# An antibody Fv against a bacterial DUF3791 domain-containing protein

The binder covered a mostly helical surface of a bacterial DUF3791 domain-containing protein, where methionine, leucine and valine side chains lay among charged, largely acidic neighbours. All structures and binding effects described here were computed by a prediction model, not measured at the bench.

Target: MDEKSQIIYMQTRLTRLAAERWKMSLPQVATLFEEKGVYHYIAKMWDLFHVEGDLAVLDDVKQYLDAKGATCG

Starting Fv: VH: QVQLVQSGAEVKKPGASVKVSCKASGYTFTDRLIHWVRQAPGQGLEWMGRIAPKRGDTKYAPRLQDRVTMTRDTSTSTVYMELSSLRSEDTAVYYCARIRLVSMDYWGQGTTVTVSS VL: DVVMTQSPLSLPVTLGQPASISCKSSQSIDESDEGSTFNWFQQRPGQSPRRLIYEISNRASGVPDRFSGSGSGTDFTLKISRVEAEDVGVYYCMQRRRSLYTFGQGTRLEIK

Numbering runs sequentially along each chain. Binder residues are labelled heavy or light, and unlabelled numbered residues belong to the target. Each mutant was made from, and compared with, the parent sequence, meaning the best design up to that point. Swaps were carried forward only where stated.

## Loops around Leu48

The first mutant changed heavy aspartate 31 to asparagine and heavy leucine 101 to phenylalanine. The aspartate had rested on Ala56, and the leucine on Met45 and Leu48. The result was a poorer predicted binder. It could not be placed reliably on the target, so contacts offered no explanation, and neither swap could be blamed alone.

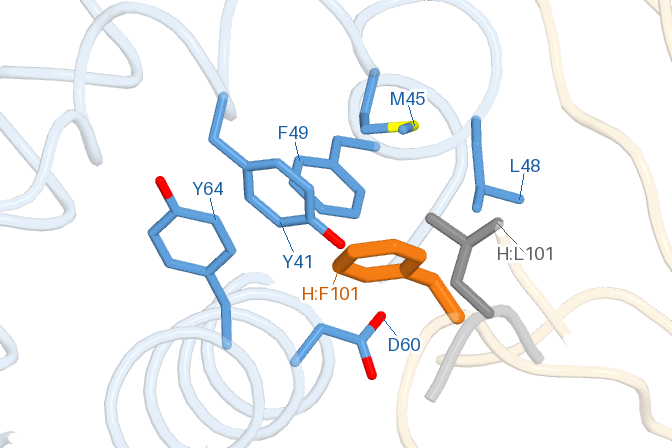
Heavy leucine 101 to phenylalanine, overlaid on the parent pose near Met45 and Leu48, with the old side chain gray, the new one orange and target residues blue. Here and below, any dashes link polar atoms that lie close in one sampled model; some don't hold up in repeat predictions, and the text doesn't count them.

Light glutamate 34 to leucine was paired with light serine 99 to threonine. The glutamate had touched Lys44 and lain near the like-charged Glu3, while the serine had hydrogen-bonded to Asp47 through its backbone and side chain. Predicted binding was essentially unchanged. The leucine met Ala43, the threonine touched Asp47 without those bonds, and light Arg98 gained a salt bridge to Glu3. Gains and losses may have cancelled.

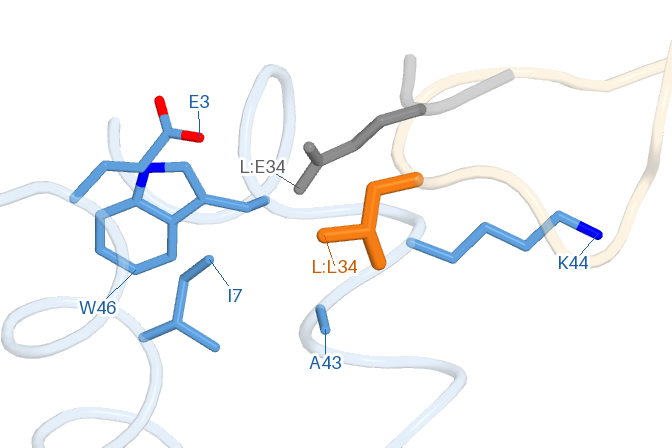
Light glutamate 34 to leucine, beside Glu3, Ala43 and Lys44.

Another mutant combined heavy arginine 55 to aspartate with light tyrosine 101 to phenylalanine. The old residues had only grazed His50 and Leu48, respectively. By the model, this mutant was far more likely to bind, and both swaps entered the parent sequence. The phenylalanine settled against Leu48, while the aspartate brushed Val51. Heavy Lys54 gained a hydrogen bond to the Glu52 backbone, and light Glu34 no longer lay near Glu3. A ring without a hydroxyl may have suited the nonpolar Leu48 better, but neither swap was tested alone.

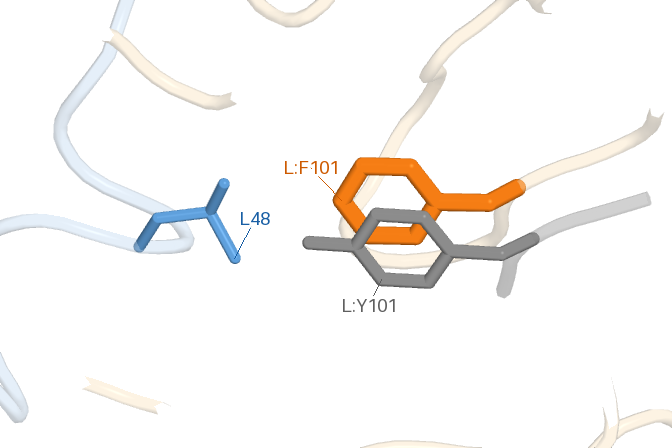
Light tyrosine 101 to phenylalanine, beside Leu48.

## The helix from Asp59 to Ala67

Swapping heavy arginine 100 to glycine replaced a side chain that had formed a salt bridge with Asp59. The model rated binding less likely. Glycine made no lasting contact, and the lost charge pairing probably explained the decline.

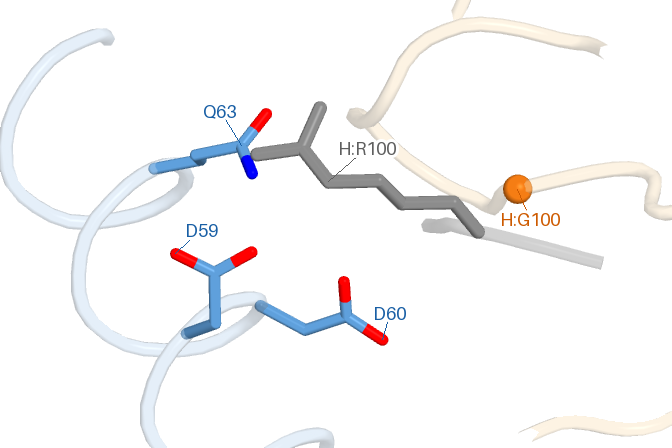
Heavy arginine 100 to glycine, near Asp59, Asp60 and Gln63.

Light asparagine 58 to serine altered a residue in marginal contact with Ala67. This gave a poorer predicted binder. The serine had no steady partner on the target, and so small a change in contacts left the result unexplained.

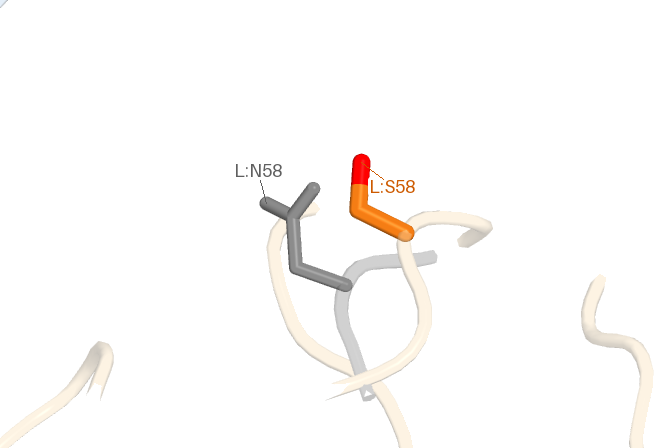
Light asparagine 58 to serine, with the parent overlaid on the mutant's pose and no target residue close enough to draw.

## The stretch from Lys44 to Glu52

Heavy leucine 33, which had nestled against Leu48, Val51 and Glu52, was changed to histidine. The mutant was less likely to bind, by the model. Histidine hydrogen-bonded to the Leu48 backbone but lost Val51, suggesting that a polar ring could not replace leucine's nonpolar fit.

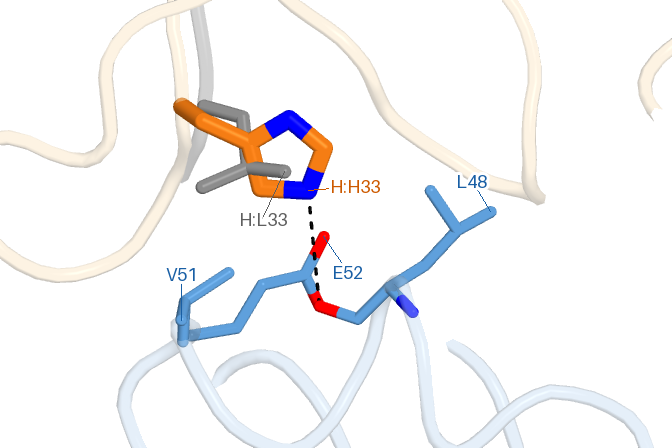
Heavy leucine 33 to histidine, among Leu48, Val51 and Glu52.

Light threonine 37 to asparagine changed a residue that had leaned on Met45. The predicted binder was far poorer. Asparagine only skimmed Lys44, and light Glu34 again lay near Glu3. Threonine's compact, branched shape probably fitted the methionine better than an amide did.

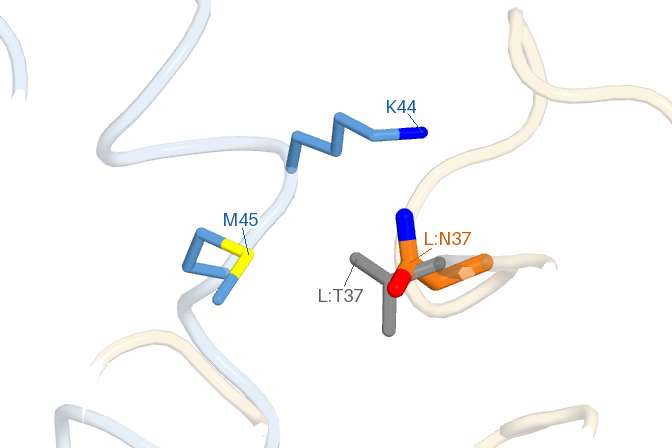
Light threonine 37 to asparagine, near Lys44 and Met45.

Light arginine 96, which had formed a salt bridge with Asp47 and lain against Leu48, was swapped to leucine. Binding became far less likely in the model. The leucine found no stable contact, and light Phe101 lost Leu48. Both the charge and the reach of arginine seemed to matter.

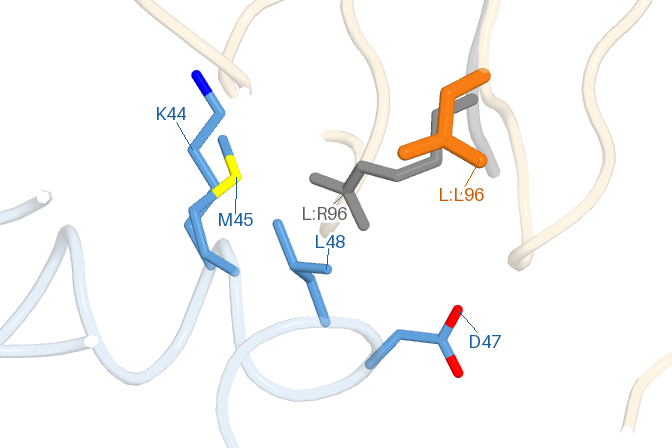
Light arginine 96 to leucine, near Asp47 and Leu48.

Heavy leucine 101 to proline affected a residue that by then touched Asp60 and Gln63, with a backbone hydrogen bond to Asp60. The mutant was about as likely to bind as the parent sequence, by the model. Proline, which has no backbone NH, lost that bond and met Met45 instead. Light Arg96 also reached Met45, and the new packing may have compensated.

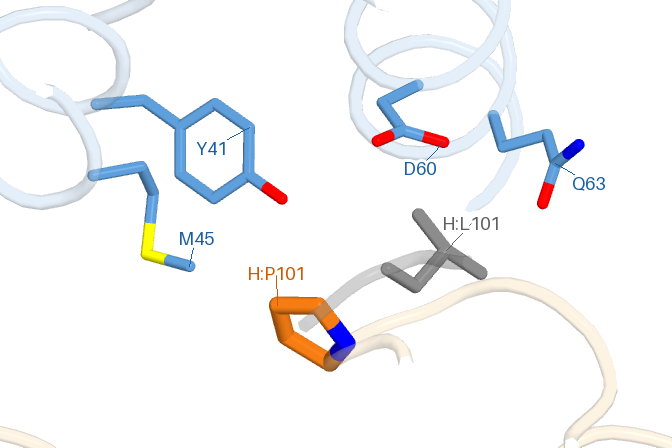
Heavy leucine 101 to proline, with Met45, Asp60 and Gln63.

Light serine 99, whose backbone had hydrogen-bonded to Asp47, was changed to methionine. A poorer predicted binder resulted. Methionine lay against Asp47 and Leu48 without that bond, while light Arg96 and light Phe101 both lost Leu48. The long side chain may have displaced its neighbours.

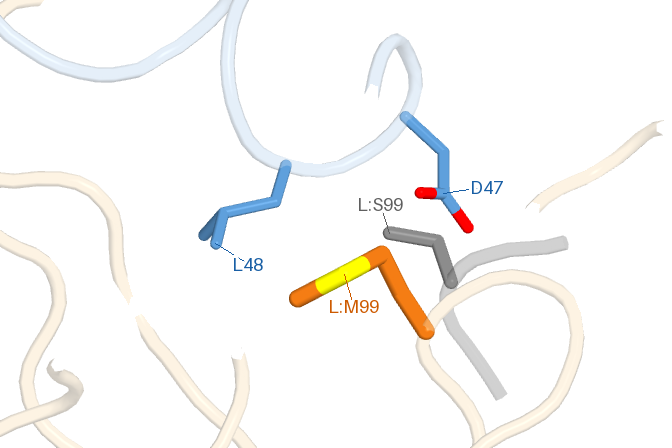
Light serine 99 to methionine, beside Asp47 and Leu48.

Light threonine 37 to tyrosine returned to the position beside Met45. The model found this mutant far less likely to bind. Tyrosine still reached Met45, but light Phe101 lost Leu48 and heavy Leu33 lost Glu52. The large ring perhaps shifted the interface, again pointing to threonine's size and shape.

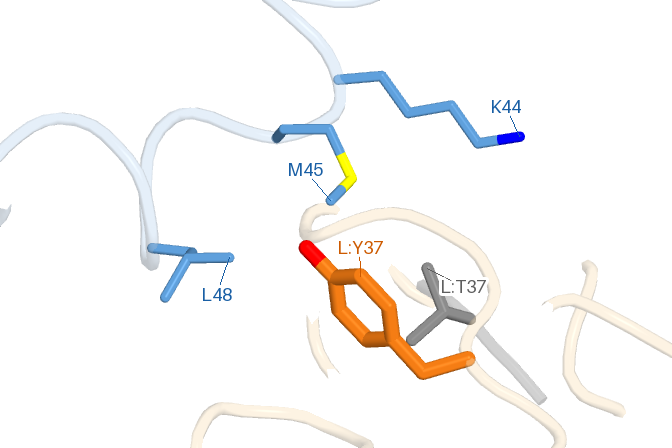
Light threonine 37 to tyrosine, near Lys44, Met45 and Leu48.

## Heavy-chain loops across Met45 to Gln63

Heavy valine 102, which had pressed against Met45 and Leu48, was swapped to glycine. This was a better predicted binder and became the parent sequence. Glycine made only glancing contact with those residues, but heavy Ile99 reached Leu48, and light Arg98 and light Ser99 gained hydrogen bonds to Asp47. Less bulk or a more flexible backbone may have let the neighbouring loops settle.

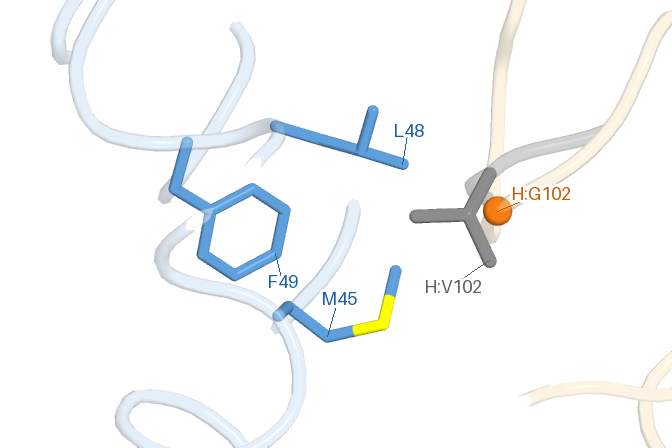
Heavy valine 102 to glycine, near Met45, Leu48 and Phe49.

Heavy leucine 33 to phenylalanine revisited the contact with Leu48, Val51 and Glu52. The mutant was a far poorer predicted binder. The ring kept Leu48 and Val51 but lost Glu52, and heavy Asp31 lost its backbone hydrogen bond to Gly53. As with histidine, a flat ring apparently fitted less well than leucine.

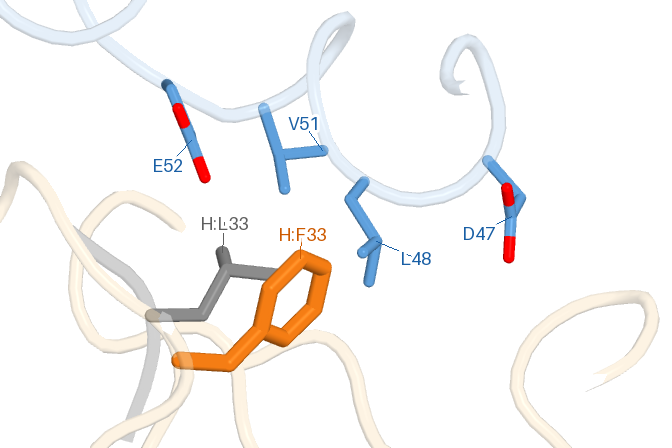
Heavy leucine 33 to phenylalanine, among Leu48, Val51 and Glu52.

Heavy leucine 101 to proline was repeated in the newer parent sequence, where the leucine still contacted Asp60 and Gln63. This time the model made binding far less likely. Proline again moved to Met45, while heavy Ile99 lost Leu48 and light Ser99 lost its bond to the Asp47 backbone. Proline's rigidity may have undone the arrangement that the adjacent heavy Gly102 allowed.

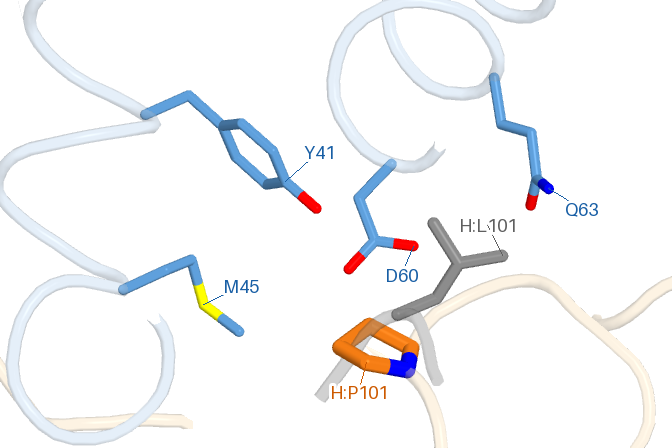
Heavy leucine 101 to proline, near Tyr41, Met45, Asp60 and Gln63.

Heavy isoleucine 99, which had sat against Leu48, was changed to threonine. By the model, the mutant was more likely to bind, and the swap was kept. Threonine only brushed Leu48 and Glu52, and light Ser99 lost its bond to the Asp47 backbone. The contacts did not explain the gain, although a smaller, polar residue may have suited the nearby glutamate.

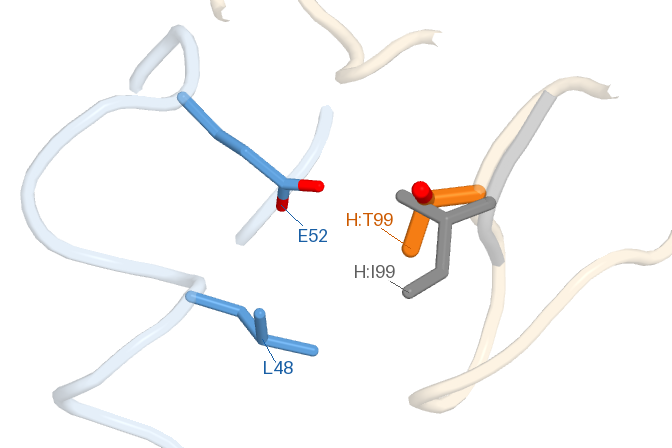
Heavy isoleucine 99 to threonine, near Leu48 and Glu52.

Heavy aspartate 31 to arginine replaced a residue that had touched Gly53 and Ala56 and shared a backbone hydrogen bond with Gly53. The outcome was a poorer predicted binder. Arginine lay against Leu55 instead, and heavy Lys54 lost its contact with Val51 and its bond to Glu52. The longer, positive side chain probably unsettled this edge of the interface.

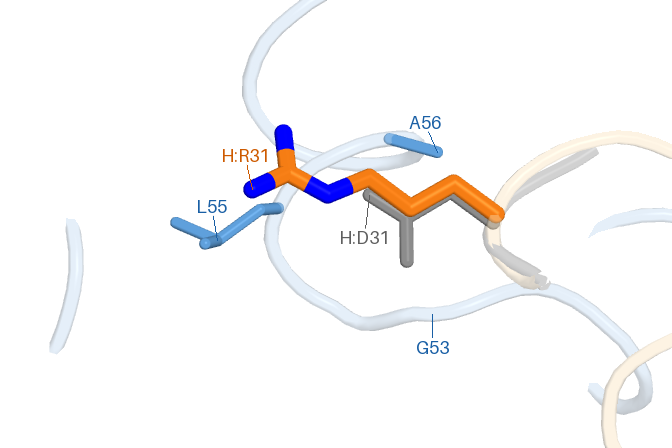
Heavy aspartate 31 to arginine, near Gly53, Leu55 and Ala56.

## The whole interface

The best design carried heavy arginine 55 to aspartate, heavy isoleucine 99 to threonine, heavy valine 102 to glycine and light tyrosine 101 to phenylalanine. It was a far better predicted binder than the start, with a confidently modelled interface.

Final Fv: VH: QVQLVQSGAEVKKPGASVKVSCKASGYTFTDRLIHWVRQAPGQGLEWMGRIAPKDGDTKYAPRLQDRVTMTRDTSTSTVYMELSSLRSEDTAVYYCARTRLGSMDYWGQGTTVTVSS VL: DVVMTQSPLSLPVTLGQPASISCKSSQSIDESDEGSTFNWFQQRPGQSPRRLIYEISNRASGVPDRFSGSGSGTDFTLKISRVEAEDVGVYYCMQRRRSLFTFGQGTRLEIK

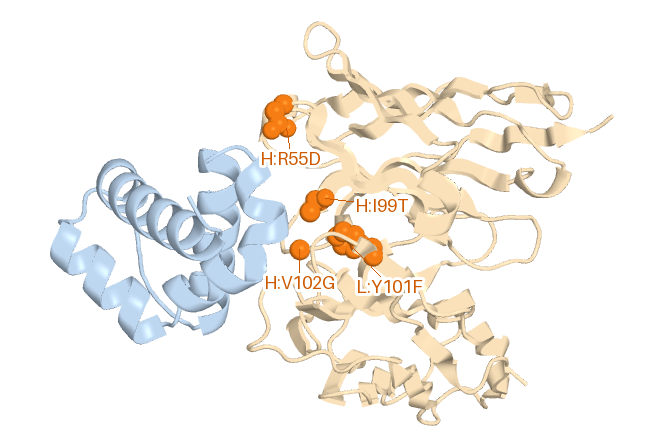
The final complex, with the target pale blue, the binder pale orange and side chains that differ from the start as orange spheres.

The predictions favored nonpolar cover over Leu48 and Val51, with leucine at heavy 33 touching both and phenylalanine at light 101 touching Leu48. Around that patch they favored arginines facing acids, at light 96 for Asp47 and heavy 100 for Asp59. Heavy Arg32, never varied, also paired with Asp59 and Asp60. Backbone hydrogen bonds linked heavy Asp31 to Gly53, heavy Leu101 to Asp60 and light Ser99 to Asp47.

Elsewhere the model preferred small residues: glycine at heavy 102, threonine at heavy 99 and light 37, and serine over methionine at light 99. It disfavored rings at heavy 33, asparagine or tyrosine at light 37, arginine at heavy 31, proline at heavy 101 beside heavy Gly102, and loss of the arginine at light 96 or heavy 100.